A tyrosine on a helix near the N-terminus stands out in this site on a pyridoxamine 5'-phosphate oxidase family protein from an unclassified Streptomyces. Beside it lie a short stretch of strand and a second helix that runs out into a tryptophan-bearing loop.

The target sequence: MRDRLYREKHVWLCTVRPDGSTHVTPVWFVFLKDSWWIGADGASVKVRNIEAFPRVSLALEDGRLPVVAEGEAVVHRGRFPERILDAFAAKYAWDASTPYRPDGERVLLEVPVRRWLLAGAAQ

The starting antibody Fv: VH: EVQLVESGGGLVQPGGSLRLSCAASGFEFFYSTLHWVRQAPGKGLEWVASINQVHDTTSYADSVKGRFTISADTSKNTAYLQMNSLRAEDTAVYYCAREKLRVSSDGSQYYYLDYWGQGTLVTVSS VL: DIQMTQSPSSLSASVGDRVTITCRASQSIGNNLAWYQQKPGKAPKLLIYSASTLQSGVPSRFSGSRSGTDFTLTISSLQPEDFATYYCQQYDSSSGIWTFGQGTKVEIK

Heavy- and light-chain residues carry the prefixes H: and L:, target residues carry none, and numbering is sequential along each chain. Nothing here is measured: the structures are predicted, and each change in binding reflects how a model judges that variant's interface.

The first round pairs H:Q53→D + H:Y111→D. H:Q53, in CDR-H2, hydrogen-bonds to R7 through its backbone, while H:Y111, in CDR-H3, only grazes A93. Computed binding goes down sharply. The variant cannot be placed reliably on the target, so there are no new contacts to read. Added negative charge may suit a site bearing E82, D86 and D95 poorly, but either edit could be responsible.

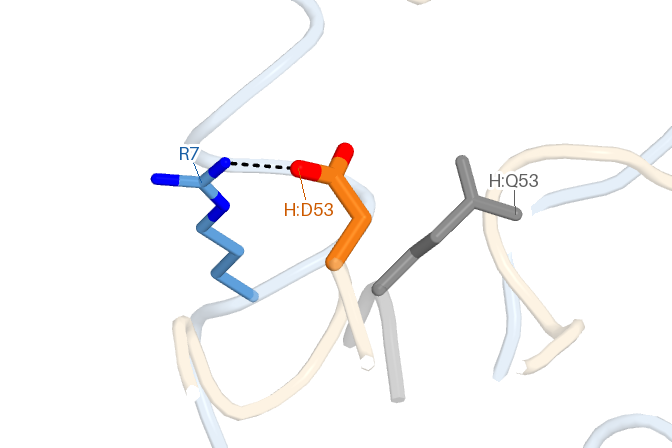
H:Q53→D near R7, with the old side chain in gray, the new one in orange and the target in blue. Only one of the repeated predictions is pictured each time, with dashes for its possible hydrogen bonds; the text follows the consensus of the predictions, so the two can differ.

Next is H:F30→R, in CDR-H1, where the phenylalanine rests against Y6. This is a far poorer predicted binder, and its position on the target is uncertain. A long, charged side chain is probably a bad substitute for a nonpolar surface against the tyrosine ring.

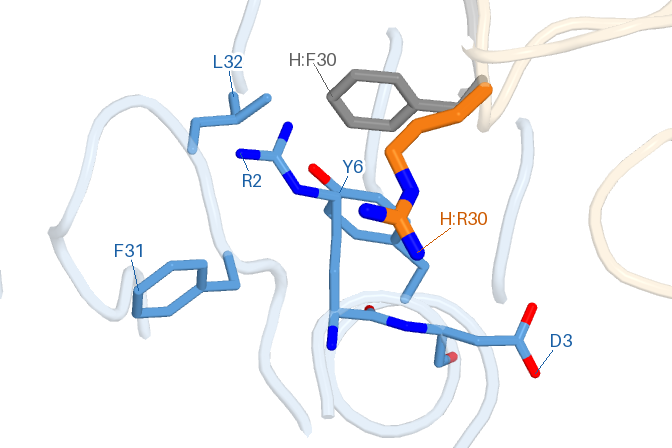
H:F30→R laid onto the earlier design's pose, with R2, D3, Y6, F31 and L32.

H:F30→I puts a branched aliphatic residue in place of the same ring beside Y6. The edit is expected to enhance affinity, and the variant becomes the running best. Isoleucine keeps the contact with Y6, so the position seems to need hydrophobic character without needing aromaticity. The contacts do not explain why it improves on phenylalanine.

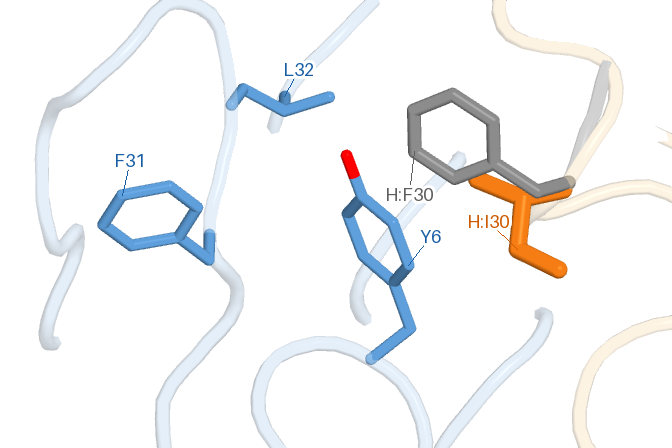
H:F30→I with Y6, F31 and L32.

With H:I30 in place, the following round makes H:L101→P. This CDR-H3 leucine lies against A89 and A93, where the helix gives way to the loop. Computed binding falls. Proline touches D86, A89 and A90, and H:V103 takes up contact with A93, but the hydrogen bonds from the H:V54 backbone to R7 and from H:Q109 to the A93 backbone disappear. Proline's short, constrained ring may change how the antibody seats.

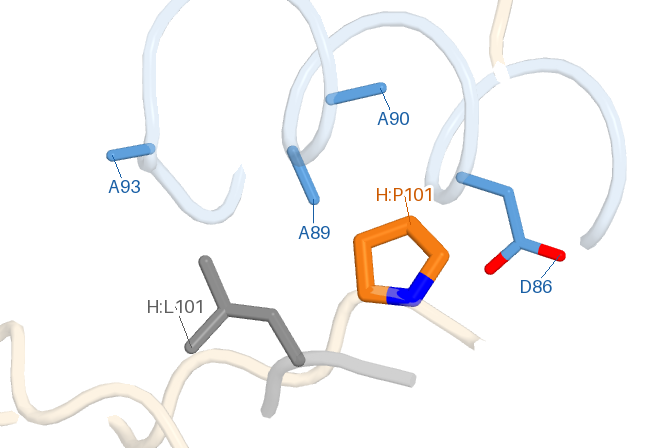
H:L101→P with D86, A89, A90 and A93.

H:L101→T swaps that leucine, and its contacts with A89 and A93, for a small polar residue. Again the result is a poorer predicted binder. Threonine only brushes A89, and the same hydrogen bonds are lost as with proline. Alanines offer little more than methyl groups, and covering them likely takes leucine's nonpolar reach.

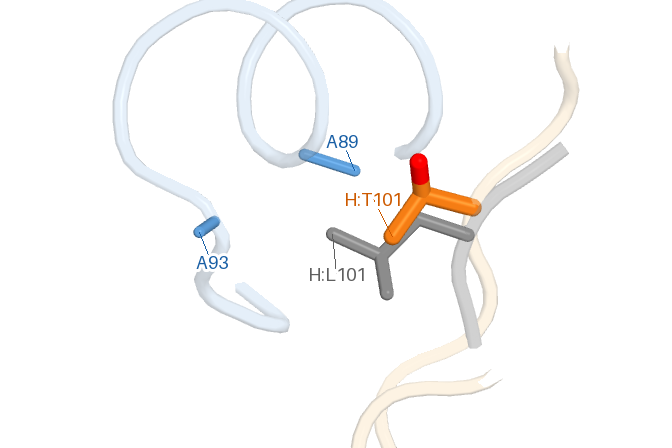
H:L101→T with A89 and A93.

Further along CDR-H3 comes H:Q109→R, replacing a glutamine that hydrogen-bonds to the backbone of A93. Computed binding is essentially unchanged, and the running best keeps its glutamine. Arginine preserves the bond and also leans on A93. A backbone partner can accept different donors, which may explain the tolerance.

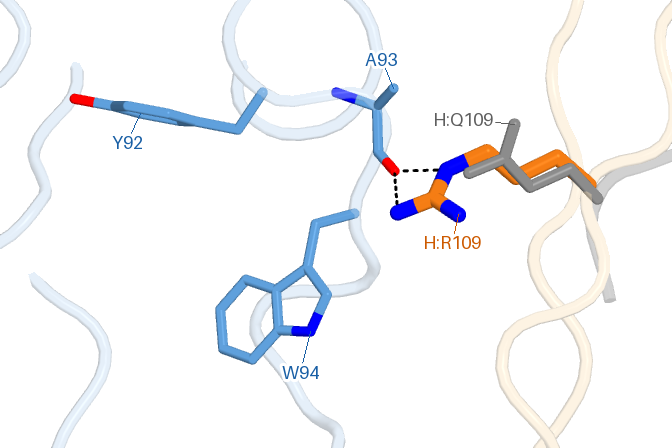
H:Q109→R with Y92, A93 and W94.

The next round combines H:V54→T + H:R102→Y. The valine sits against K91 and bonds to R7 through its backbone, and the arginine forms a salt bridge with E82. Together the edits are expected to reduce affinity greatly, and no trustworthy binding geometry emerges. Tyrosine cannot replace the charge pairing, and threonine makes a nonpolar contact more polar. Either could matter, and this variant does not separate them.

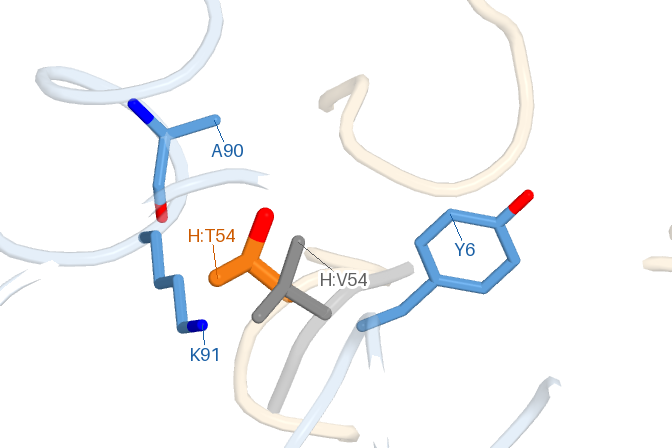
H:V54→T laid onto the earlier design's pose, with Y6, A90 and K91.

Back in CDR-H1, the edits are H:Y31→L + H:S32→K. H:Y31 nestles among Y6, V30, F31, L32 and A87 and hydrogen-bonds to the F31 backbone, whereas H:S32 just reaches A90. Computed binding goes down. Leucine retains only Y6 and A87, while lysine forms a salt bridge with D86. Elsewhere H:E28 gains a hydrogen bond to Y6 and H:V103 meets A93, but the bonds from H:V54 to R7 and H:Q109 to A93 go. The new polar contacts apparently cannot make up for what is lost.

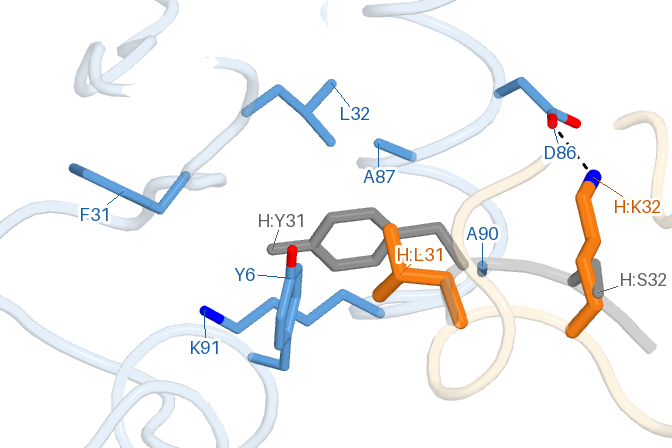
H:Y31→L + H:S32→K with Y6, F31, L32, D86, A87, A90 and K91.

H:Y31→K + H:V103→L changes the same pocket-filling tyrosine along with the CDR-H3 valine that lies against W94 and D95. The pair makes a much poorer predicted binder, with no dependable placement on the target. Putting a charge in the largely nonpolar pocket is a plausible cause, although the larger residue at H:103 may contribute.

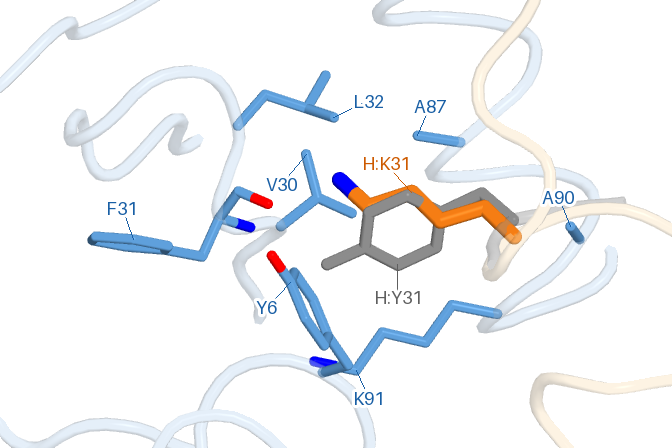
H:Y31→K laid onto the earlier design's pose, with Y6, V30, F31, L32, A87, A90 and K91.

H:Y31→L then appears alone, removing the ring and hydroxyl that engage the pocket and the F31 backbone. It is expected to reduce affinity. Leucine reaches Y6, L32 and A87, but loses V30 and F31, including the hydrogen bond. H:V103 again picks up A93 as H:Q109 loses its bond there. The leucine is thus enough to lower computed binding without H:S32→K, which suggests that hydrophobicity alone does not satisfy this pocket.

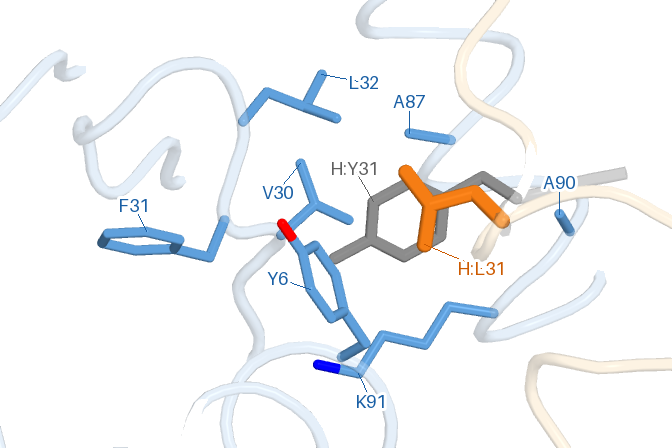
H:Y31→L with Y6, V30, F31, L32, A87, A90 and K91.

H:Y31→A trims the side chain that spans Y6, the strand and A87 to a methyl group. Computed binding drops steeply, and the model no longer settles on a convincing complex. The order of tyrosine, then leucine, then alanine fits an anchor whose value depends on filling the pocket and reaching the strand backbone.

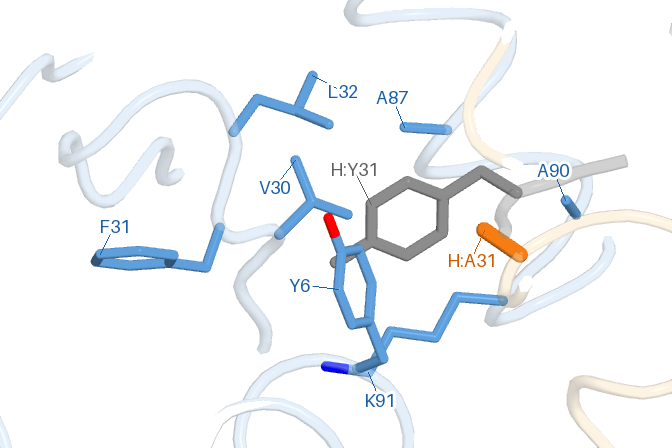
H:Y31→A with Y6, V30, F31, L32, A87, A90 and K91.

With H:L101→K, the leucine over A89 and A93 gives way to a longer, charged residue. The variant is a poorer predicted binder. Lysine makes only glancing contact with A89, A90 and A93, H:V103 comes against A93, and the H:Q109 hydrogen bond is lost. Proline, threonine and lysine all cost that bond, so leucine's fit may also help position the rest of CDR-H3.

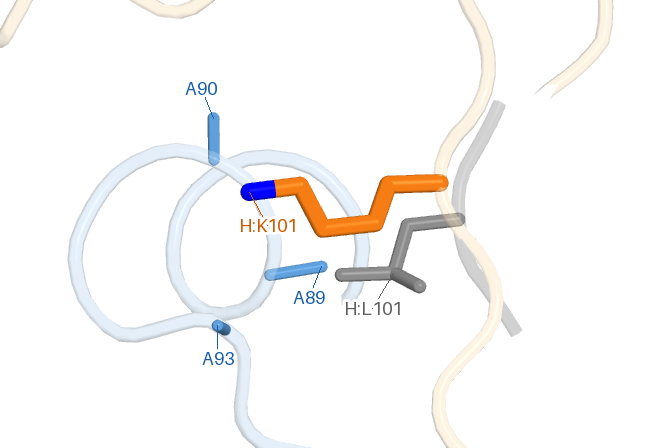
H:L101→K with A89, A90 and A93.

Another round joins H:Q109→K + L:S95→T. The glutamine bonds to the A93 backbone, and the serine, in CDR-L3, has no consistent contact with the target. Computed binding goes up, and both edits enter the running best. Lysine keeps the hydrogen bond and lies against A93 and W94, while L:T95 still makes no lasting contact. The lysine's methylenes against the indole offer a possible explanation, especially as arginine gained no such contact and left computed binding level. Still, neither edit is tested alone, and an indirect light-chain effect remains possible.

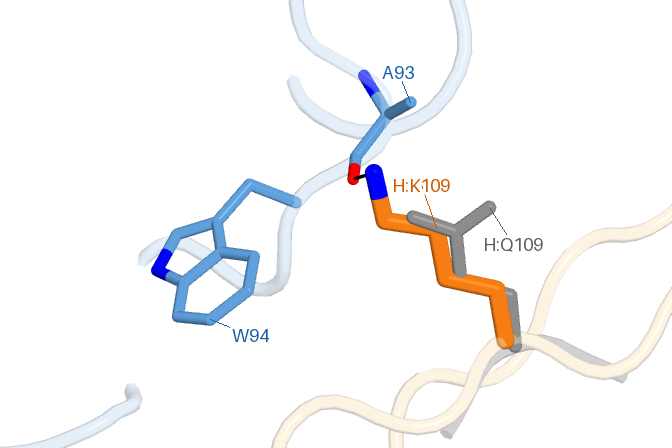
H:Q109→K with A93 and W94.

On that background, H:D56→R reverses the charge of a CDR-H2 residue that only skims R7. This is expected to enhance affinity, and the edit is kept. The arginine forms a salt bridge with D3 and lies along R7. That brings like charges close together, but the pairing with D3 and the added contact surface seem to outweigh the repulsion.

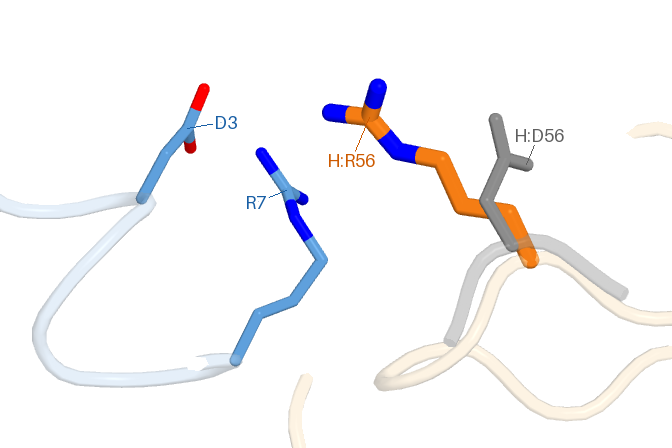
H:D56→R with D3 and R7.

That variant is the best overall. It carries H:F30→I + H:D56→R + H:Q109→K + L:S95→T and is a far better predicted binder than the start, with a confidently modelled interface.

Its sequence: VH: EVQLVESGGGLVQPGGSLRLSCAASGFEFIYSTLHWVRQAPGKGLEWVASINQVHRTTSYADSVKGRFTISADTSKNTAYLQMNSLRAEDTAVYYCAREKLRVSSDGSKYYYLDYWGQGTLVTVSS VL: DIQMTQSPSSLSASVGDRVTITCRASQSIGNNLAWYQQKPGKAPKLLIYSASTLQSGVPSRFSGSRSGTDFTLTISSLQPEDFATYYCQQYDSSTGIWTFGQGTKVEIK

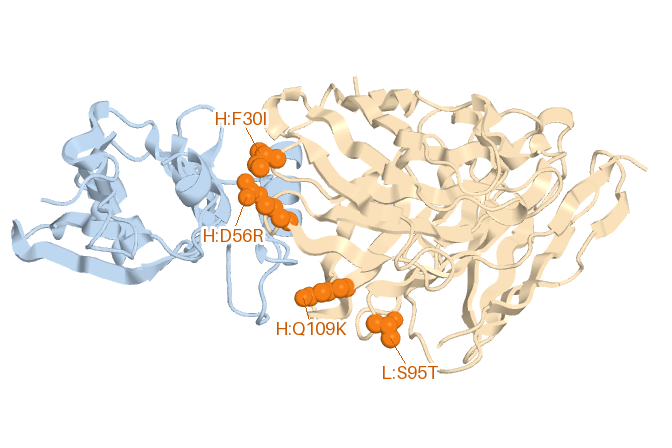
The whole final complex, with the target in pale blue, the antibody in pale orange and the side chains that differ from the start as orange spheres.

The predictions favor an interface carried by the heavy chain and anchored by tyrosine at H:31, filling the pocket of Y6, V30, F31, L32 and A87 and bonding to the strand backbone. They favor isoleucine at H:30 against Y6, leucine at H:101 across A89 and A93, and arginine at H:56 toward D3. At H:109 they favor a donor for the A93 backbone, with lysine also reaching W94, though its benefit is seen only together with L:T95.

The best model also has H:K100 paired with E82 and D86, H:E28 paired with K33, H:N52 and H:H55 bonded to the backbones of A90 and K91, and valines at H:54 and H:103 against A90/K91 and W94/D95. None of these is tested individually. The predictions argue against shrinking H:31, putting charge at H:30 or H:101, and placing proline or a small polar residue at H:101. The paired edits also suggest caution about acids at H:53 and H:111, lysine at H:31, and changing H:V54 and H:R102 together.